The target is the transcriptional regulator NanR from Eubacteriales, possibly a single domain of it, and the binder is a 124-residue nanobody, numbered sequentially along its chain. All structures and outcomes here are computed, not measured.

Target sequence: MTIKKNLDIIVYEKIKDSLINGEYLPGVKISLDELAEKYGVSRTPVIQATKLLANERILDVKCNGSISVPQYNDKQIRDICTARMLVERFAVMEICDRKDREAVQILKESALLAADYYQQGDYLMFCKEDLHFHKAMVSMTENECLCDIFKSIQGRLLVAMKIALCPQPRLIKSSSNEHLELCERLGKFDKAGAVSLIERHIFSLRGKILELA

Starting design: QVQLQESGGGLVQAGGSLRLSCAASGRTFDLDAMGWFRQAPGKEREFVAAIDSDNGRTYDADSVKGRFAISRDNAKNTVYLQMNSLKPEDTAVYYCAAGKNPVYYNRAERYDYWGQGTQVTVSS

Modelled complex:
Amino acid sequence: MTIKKNLDIIVYEKIKDSLINGEYLPGVKISLDELAEKYGVSRTPVIQATKLLANERILDVKCNGSISVPQYNDKQIRDICTARMLVERFAVMEICDRKDREAVQILKESALLAADYYQQGDYLMFCKEDLHFHKAMVSMTENECLCDIFKSIQGRLLVAMKIALCPQPRLIKSSSNEHLELCERLGKFDKAGAVSLIERHIFSLRGKILELA
Amino acid sequence: QVQLQESGGGLVQAGGSLRLSCAASGRTFDLDAMGWFRQAPGKEREFVAAIDSDNGRTYDADSVKGRFAISRDNAKNTVYLQMNSLKPEDTAVYYCAAGKNPVYYNRAERYDYWGQGTQVTVSS
Repeated sequence: MTIKKNLDIIVYEKIKDSLINGEYLPGVKISLDELAEKYGVSRTPVIQATKLLANERILDVKCNGSISVPQYNDKQIRDICTARMLVERFAVMEICDRKDREAVQILKESALLAADYYQQGDYLMFCKEDLHFHKAMVSMTENECLCDIFKSIQGRLLVAMKIALCPQPRLIKSSSNEHLELCERLGKFDKAGAVSLIERHIFSLRGKILELA
Repeated sequence: QVQLQESGGGLVQAGGSLRLSCAASGRTFDLDAMGWFRQAPGKEREFVAAIDSDNGRTYDADSVKGRFAISRDNAKNTVYLQMNSLKPEDTAVYYCAAGKNPVYYNRAERYDYWGQGTQVTVSS
């Protein structure tokens, strides 16, 4: 039924927005019945939406049907950051090597929009645009394998870095400035400078997440 | 595994308006963007407009900026193209497109899924 598929996707997006808004923090258990009541739907689309989120590692769904937001330990956070470093460094280098002016313009517009959302206090849209920046950057490699690798870690990245940090505006303030600085290096095709900035950006975010632990 | 169905094309006088619709069905939650392209007889397919799923931003070709507006209804998984101040040179088959990672929104080869097209004819 096409209507049921649409409800699954709607509930999926609503749960993701609730997580980014800080309504459910890492480690928190979530009731299927509470979600169904909250969104005014039956249990079926909620079950399907939570299965999709579990496949993306945004939720933990156990055999008994219990649902929780994953909580990552320090090693798991380091593993996520290492994987990000490998993929995002390469993306930065490719933009510089190809002298891809269109890519730089697209990324700069994304960084400016994120900064505007932050100044308006729209932290949901800030976090969505901030995540888009990194996804777009990897997509500019035009390498389907790298895009698939990055997609496979995006759910964990969302939980470990965005859901945990977005309720803390002081911790996310510098991210848009770091993106703008990166775009300035990319605009000059300064490969060494751009690689240094993306590495520092990723390590800084890890430090902020560990500060919350 | 994604199917796109356009509707809303037709014949209109210059200066008139039309609204195109594109309903997406199938496994659509992976789509990062949806957009519109058009192809006039004897010409290459050209970019018209796109909307990004992550941030809701819209992108317009210079030739239609200020006259056409793309929008999305998330609940219906449908994108719309509002076409105002239509000109005879807007006459074309309009195609809906969708992609997982099309980030270069104006490049047709970056879109994975395509509709069958809907004819728009603008008479003088």

The starting design sits on a largely helical surface. In CDR1, F29 rests on target L52 and D32 pairs with target K135. In CDR2, D54, N55 and R57 reach target H132, E129 and E109, respectively. In CDR3, V103 and Y104 pack around target M140, while R107 and R110 meet target glutamates. This design is the first baseline, and each variant is built on and compared with the best design so far.

## Variant 1: D30L and R107S

Against the target, the D30L and R107S variant is predicted to perform worse than the baseline. It has no reliable modelled pose. D30, in CDR1, only grazes target K151, whereas R107, in CDR3, forms salt bridges with target E102 and E142. A short, neutral serine cannot reproduce those bridges, but either swap could be responsible.

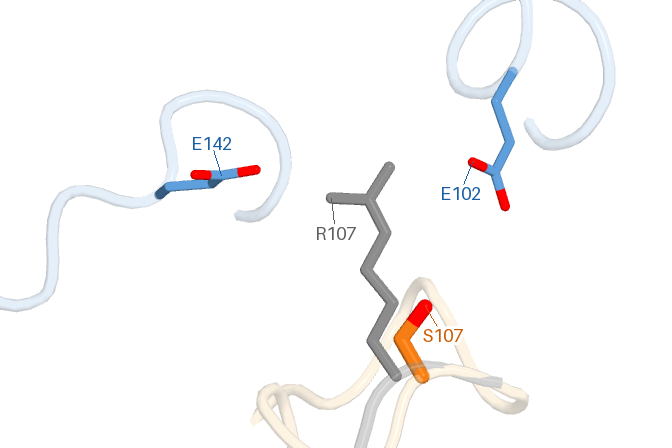
R107S beside target E102 and E142, with the old side chain gray, the new one orange and target residues blue. Here and below, any dashes link polar atoms that lie close in one sampled model; the text counts only contacts that most of the models share.

## Variant 2: R27P and F29V

If R27P and F29V are engineered into CDR1, the target is expected to find the binder an essentially unchanged partner. Position 27 has no lasting contact as either residue, and the smaller V29 loses the packing of F29 on target L52. New salt bridges, from binder D30 to target K151 and binder K100 to target D148, may compensate. The starting design remains the baseline.

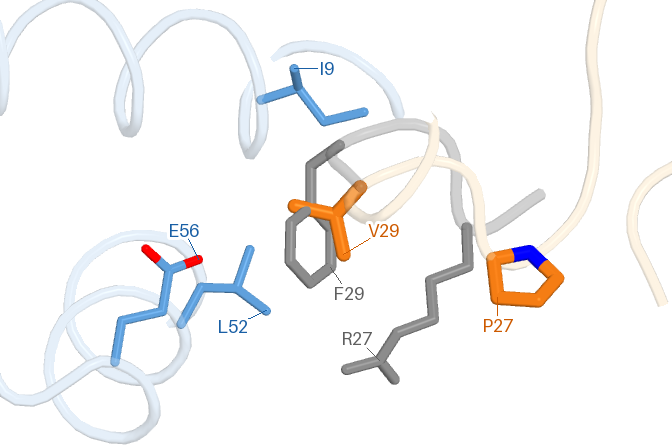
F29V and R27P, with target I9, L52 and E56.

## Variant 3: K100P and Y104R

The predicted result for K100P with Y104R, both in CDR3, is a major setback. No dependable pose emerges. Binder K100 lies near the like charge of target K151, while Y104 hydrogen-bonds to target D100 and packs on target E102, I106 and M140. Any relief of repulsion may be outweighed by losing the ring or by proline constraining the loop.

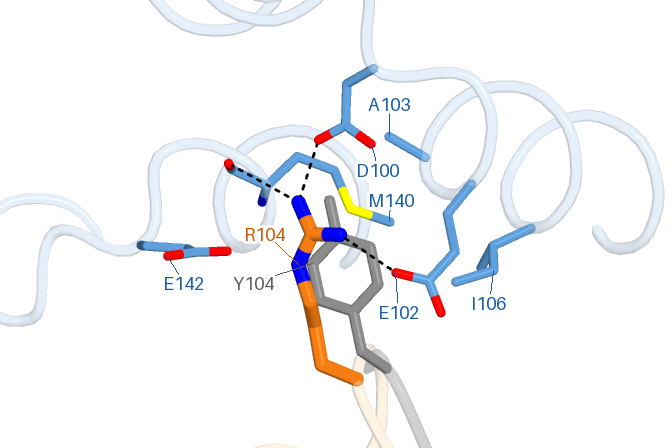
Y104R among target D100, E102, I106 and M140.

## Variant 4: R57Y and Y104F

The computed outcome of R57Y with Y104F is a large loss of binding. The model cannot place this variant with confidence. Tyrosine removes the charge that pairs binder R57 with target E109, and phenylalanine keeps the ring at 104 but lacks the hydroxyl suited to bonding with target D100. Their separate costs are unknown.

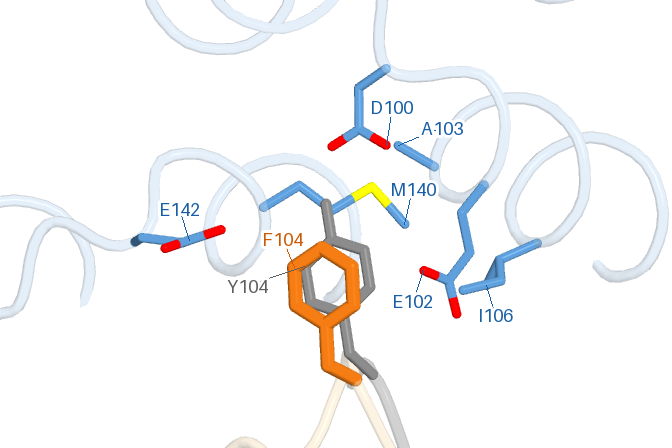
Y104F, laid onto the earlier design's pose, with target D100, E102, I106 and M140.

## Variant 5: V103A

For V103A, the predicted call is better. This CDR3 alanine packs on target A136, S139 and M140, just as valine does, while the hydrogen bond to target H132 passes from binder D54 to D52. A smaller side chain plausibly lets the loop settle more comfortably against the helix. V103A enters the baseline.

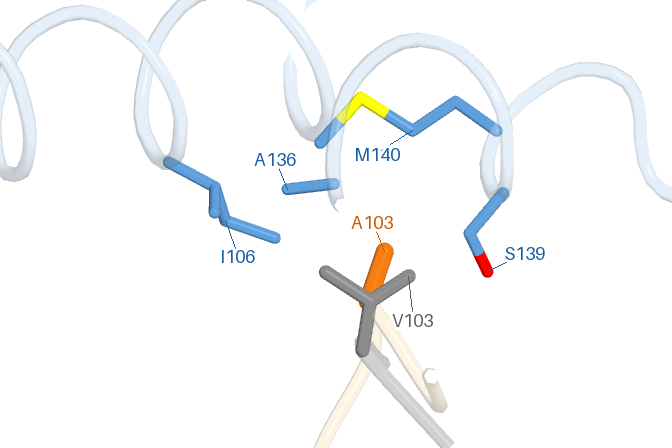
V103A against target I106, A136, S139 and M140.

## Variant 6: D52Y and N106R

With D52Y and N106R included, the binder is predicted to outbind the baseline by a wide margin. In CDR2, Y52 trades the aspartate's hydrogen bond to target H132 for packing on it. Binder D54 and N55 also pack there, and D54 regains its hydrogen bond, although the D54 and R57 salt bridges to target K135 and E109 disappear.

In CDR3, N106 only brushes target E102, and R106 has no consistent contact. Enclosing the histidine is thus the likelier explanation, though neither swap is tested alone. Both are carried forward.

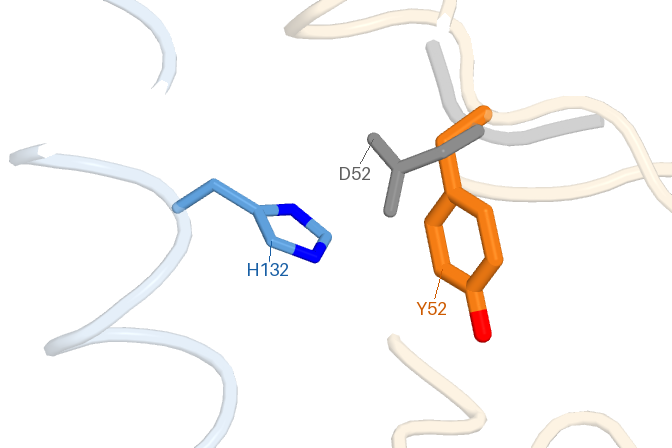
D52Y beside target H132.

## Variant 7: R107H

The R107H variant is predicted to perform on par with the baseline. Histidine replaces the salt bridges to target E102 and E142 with a hydrogen bond to E102, and binder N101 changes how it bonds to target S139. A polar contact apparently suffices here without a full positive charge. The baseline keeps R107.

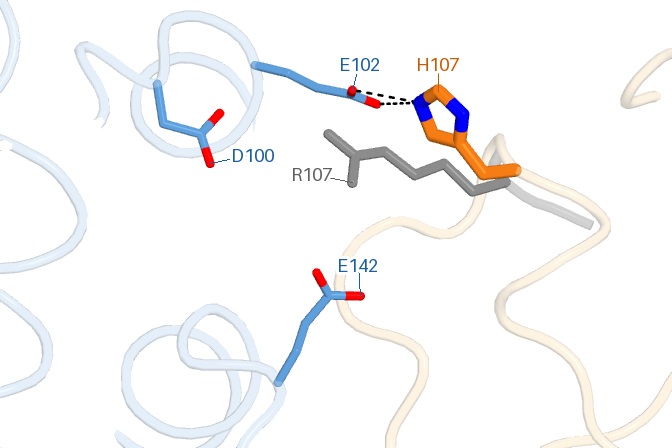
R107H near target D100, E102 and E142.

## Variant 8: D54L and Y104N

If D54L and Y104N are introduced, the target is expected to find the binder a much looser partner. No trustworthy pose is obtained. Leucine cannot reproduce the D54 hydrogen bond to target H132. Asparagine is probably too short to stand in for Y104, which now bonds to target D100 and the M140 backbone and packs broadly around them.

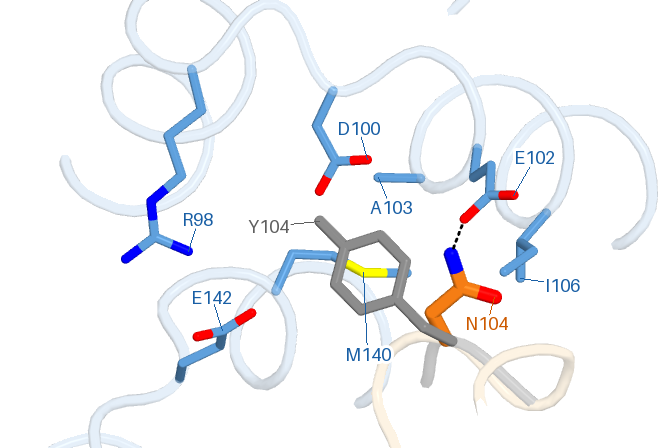
Y104N among target R98, D100, E102, M140 and E142.

## Variant 9: D54N and R110Y

In summary, D54N with R110Y is a large predicted setback. N54 still hydrogen-bonds to target H132 but no longer packs on it. In CDR3, Y110 still packs on target E142, with a hydrogen bond replacing the salt bridge. Binder Y104 also loses its contacts with target E142 and the M140 backbone. Both swaps remove a charge, which may matter, but these modest contact changes do not fully explain the drop.

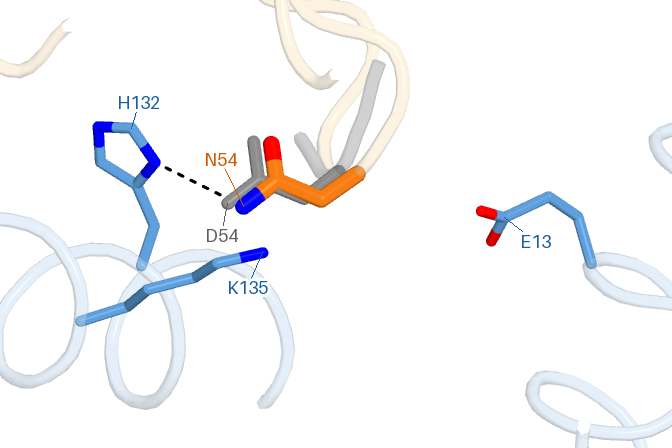
D54N with target E13, H132 and K135.

## Variant 10: P102L and R110K

The modelled outcome of P102L with R110K is a gain in binding. K110 preserves the packing and salt bridge with target E142, and L102 lightly touches target S139, where proline has no steady contact. Binder A103 gains packing on S139, while two hydrogen bonds involving backbone atoms and the R107 bridge to target E142 are lost. Removing proline may let CDR3 reseat, but the contacts do not settle the cause. Both swaps join the baseline.

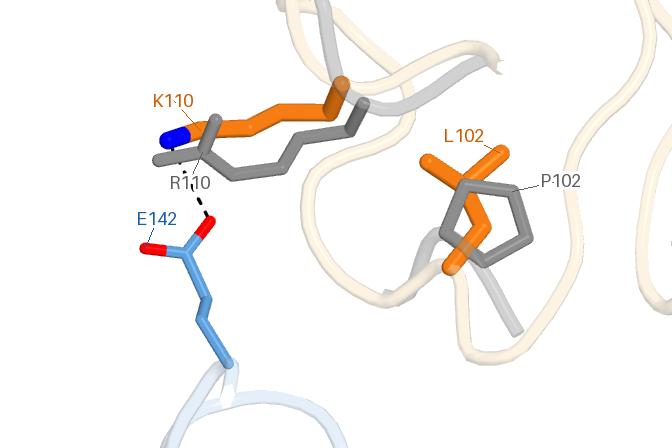
R110K and P102L, with target E142.

## Variant 11: D32N and Y104I

For D32N with Y104I, the predicted call is far worse. N32 gives up the salt bridge to target K135 and hardly reaches it. I104 packs on target E102 and I106 but loses the tyrosine's hydrogen bonds to target R98 and D100 and its packing on M140 and E142. A purely aliphatic side chain seems a poor match for this partly polar site.

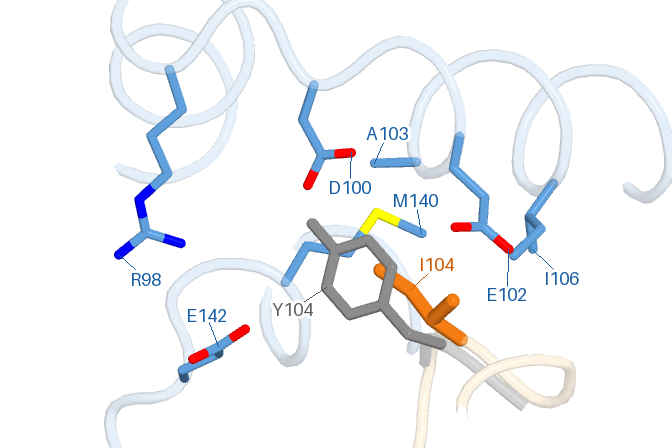
Y104I among target R98, D100, E102, I106, M140 and E142.

## Variant 12: L102F

As long as L102F is included, the binder is expected to underperform the baseline. Phenylalanine, like leucine, only skims target S139, and neighbouring binder A103 loses its packing on that serine. The larger ring adds no useful contact and may displace the loop, so L102 stays.

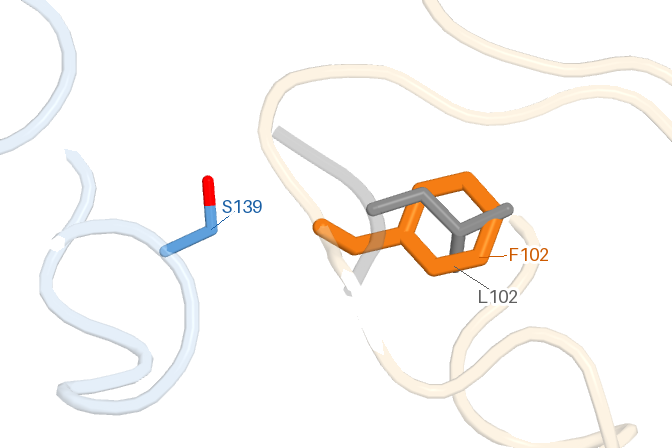
L102F next to target S139.

## Variant 13: D32Y and D54Q

The D32Y and D54Q variant is predicted to perform far worse than the baseline. Y32 exchanges the salt bridge with target K135 for packing on K135 and H132 and a hydrogen bond to H132. The longer Q54 leaves that histidine and makes only glancing contact with target K16, K128 and L131. The tyrosine's new contacts apparently cannot make up for losing both aspartates.

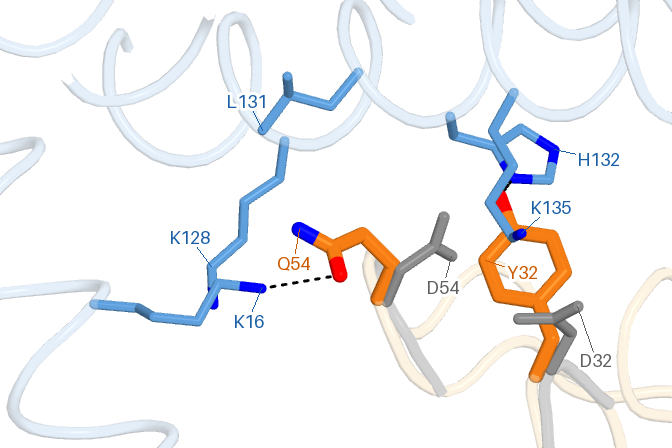
D54Q and D32Y, with target K16, K128, L131, H132 and K135.

## Variant 14: Y104R and R107E

With Y104R and R107E built in, the target is expected to find the binder a far weaker partner. R104 forms salt bridges with target D100 and E142, but sits near the positive target R98 and packs only on M140. E107 turns an attraction to target E102 into a like-charge pairing. Repulsion and reduced packing probably outweigh the new bridges.

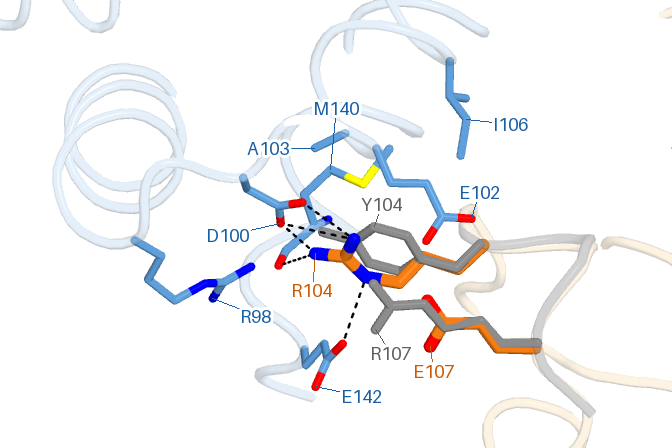
Y104R and R107E, with target R98, D100, E102, M140 and E142.

## Variant 15: D32N

On its own, D32N amounts to a neutral change in predicted binding. The salt bridge to target K135 again dwindles to slight contact, so it appears dispensable. This points to Y104I as the main source of the loss in variant 11. The baseline keeps D32.

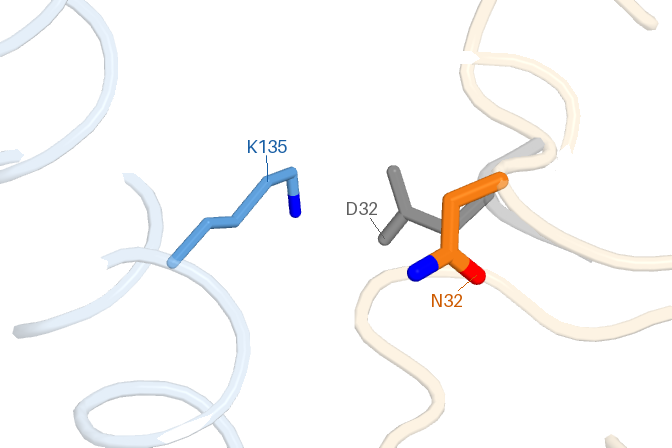
D32N beside target K135.

## Variant 16: N55D and R57H

The computed outcome of N55D with R57H is no real change in binding. D55 replaces a hydrogen bond to target E129 with a like-charge pairing but still packs on target H132, and H57 packs on target L113 as arginine does. Packing may matter more than charge in this part of CDR2. Neither swap is kept.

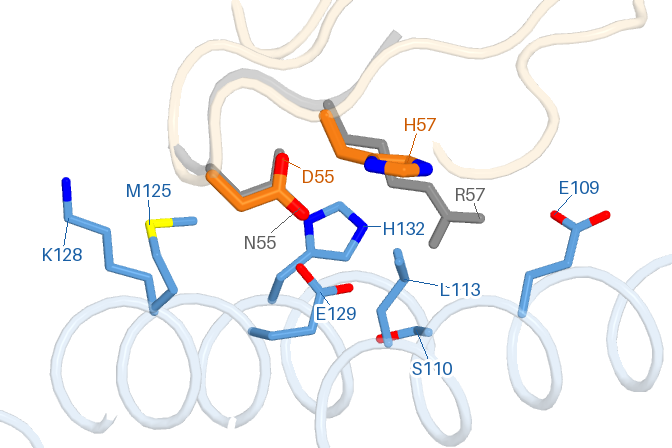
N55D and R57H, with target E109, L113, E129 and H132.

## Variant 17: Y59F and A103M

For Y59F with A103M, the predicted call is worse. Position 59, in CDR2, has only marginal contact with target E109 either way. M103 keeps target A136 but shifts from S139 and M140 toward H132 and K135, and binder D54 regains its bridge to K135. Together with V103A, this suggests that position 103 has little room, although Y59F may contribute.

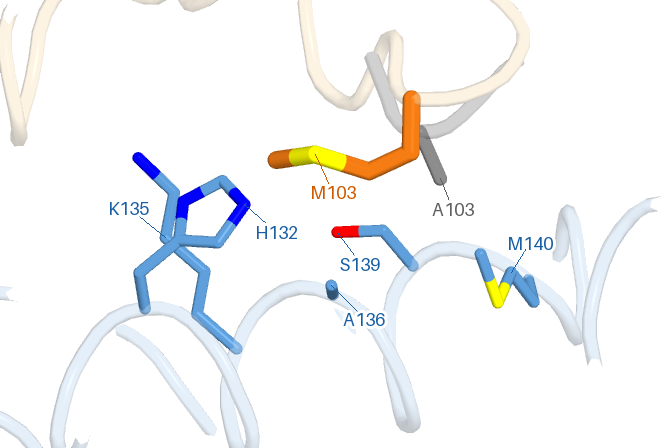
A103M against target H132, K135, A136, S139 and M140.

## Variant 18: D30N and Y104I

A binder carrying D30N and Y104I is expected to fall short of the baseline. N30 loses the salt bridge that D30 now makes with target K151. I104 packs on target E102, A103, I106 and M140 but forms neither hydrogen bond to R98 and D100. Retaining M140 may explain why the loss is smaller than in variant 11.

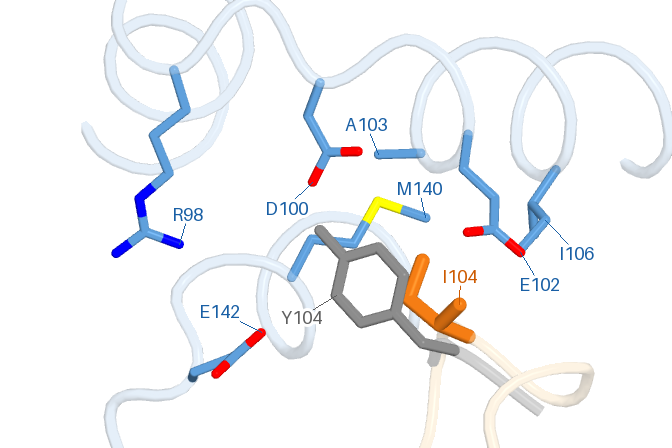
Y104I with target R98, D100, E102, A103, I106 and M140.

## The final design

The best design is variant 10, which carries D52Y, P102L, V103A, N106R and R110K. It is predicted to bind far better than the start, with a confidently modelled interface.

Final design: QVQLQESGGGLVQAGGSLRLSCAASGRTFDLDAMGWFRQAPGKEREFVAAIYSDNGRTYDADSVKGRFAISRDNAKNTVYLQMNSLKPEDTAVYYCAAGKNLAYYRRAEKYDYWGQGTQVTVSS

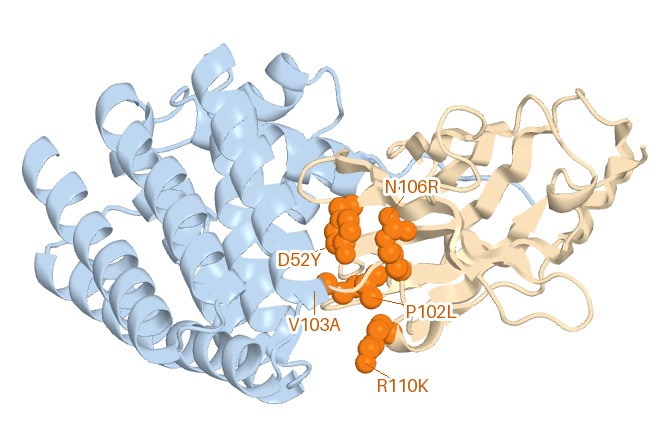
The final complex, with the target pale blue, the binder pale orange and side chains that differ from the start as orange spheres.

## What the target wants

The predictions favor two main anchors. One is binder Y104, whose ring packs around target M140 and whose hydroxyl suits target R98 and D100. The other is the enclosure of target H132 by an aromatic Y52, a short acidic D54 and N55. Every variant replacing Y104 or D54 fares worse, though each also carries a second swap.

Around these anchors, the models prefer a small alanine at binder 103 against target A136, S139 and M140, and leucine over phenylalanine at 102. They also appear to favor a positive residue at 110 facing target E142, and arginine or histidine at 107 facing target E102. Binder positions 27, 29, 32, 55 and 57 tolerate some change. The predictions argue against added bulk at 102 or 103, an acid at 107, and giving up Y104 or D54 for new contacts elsewhere.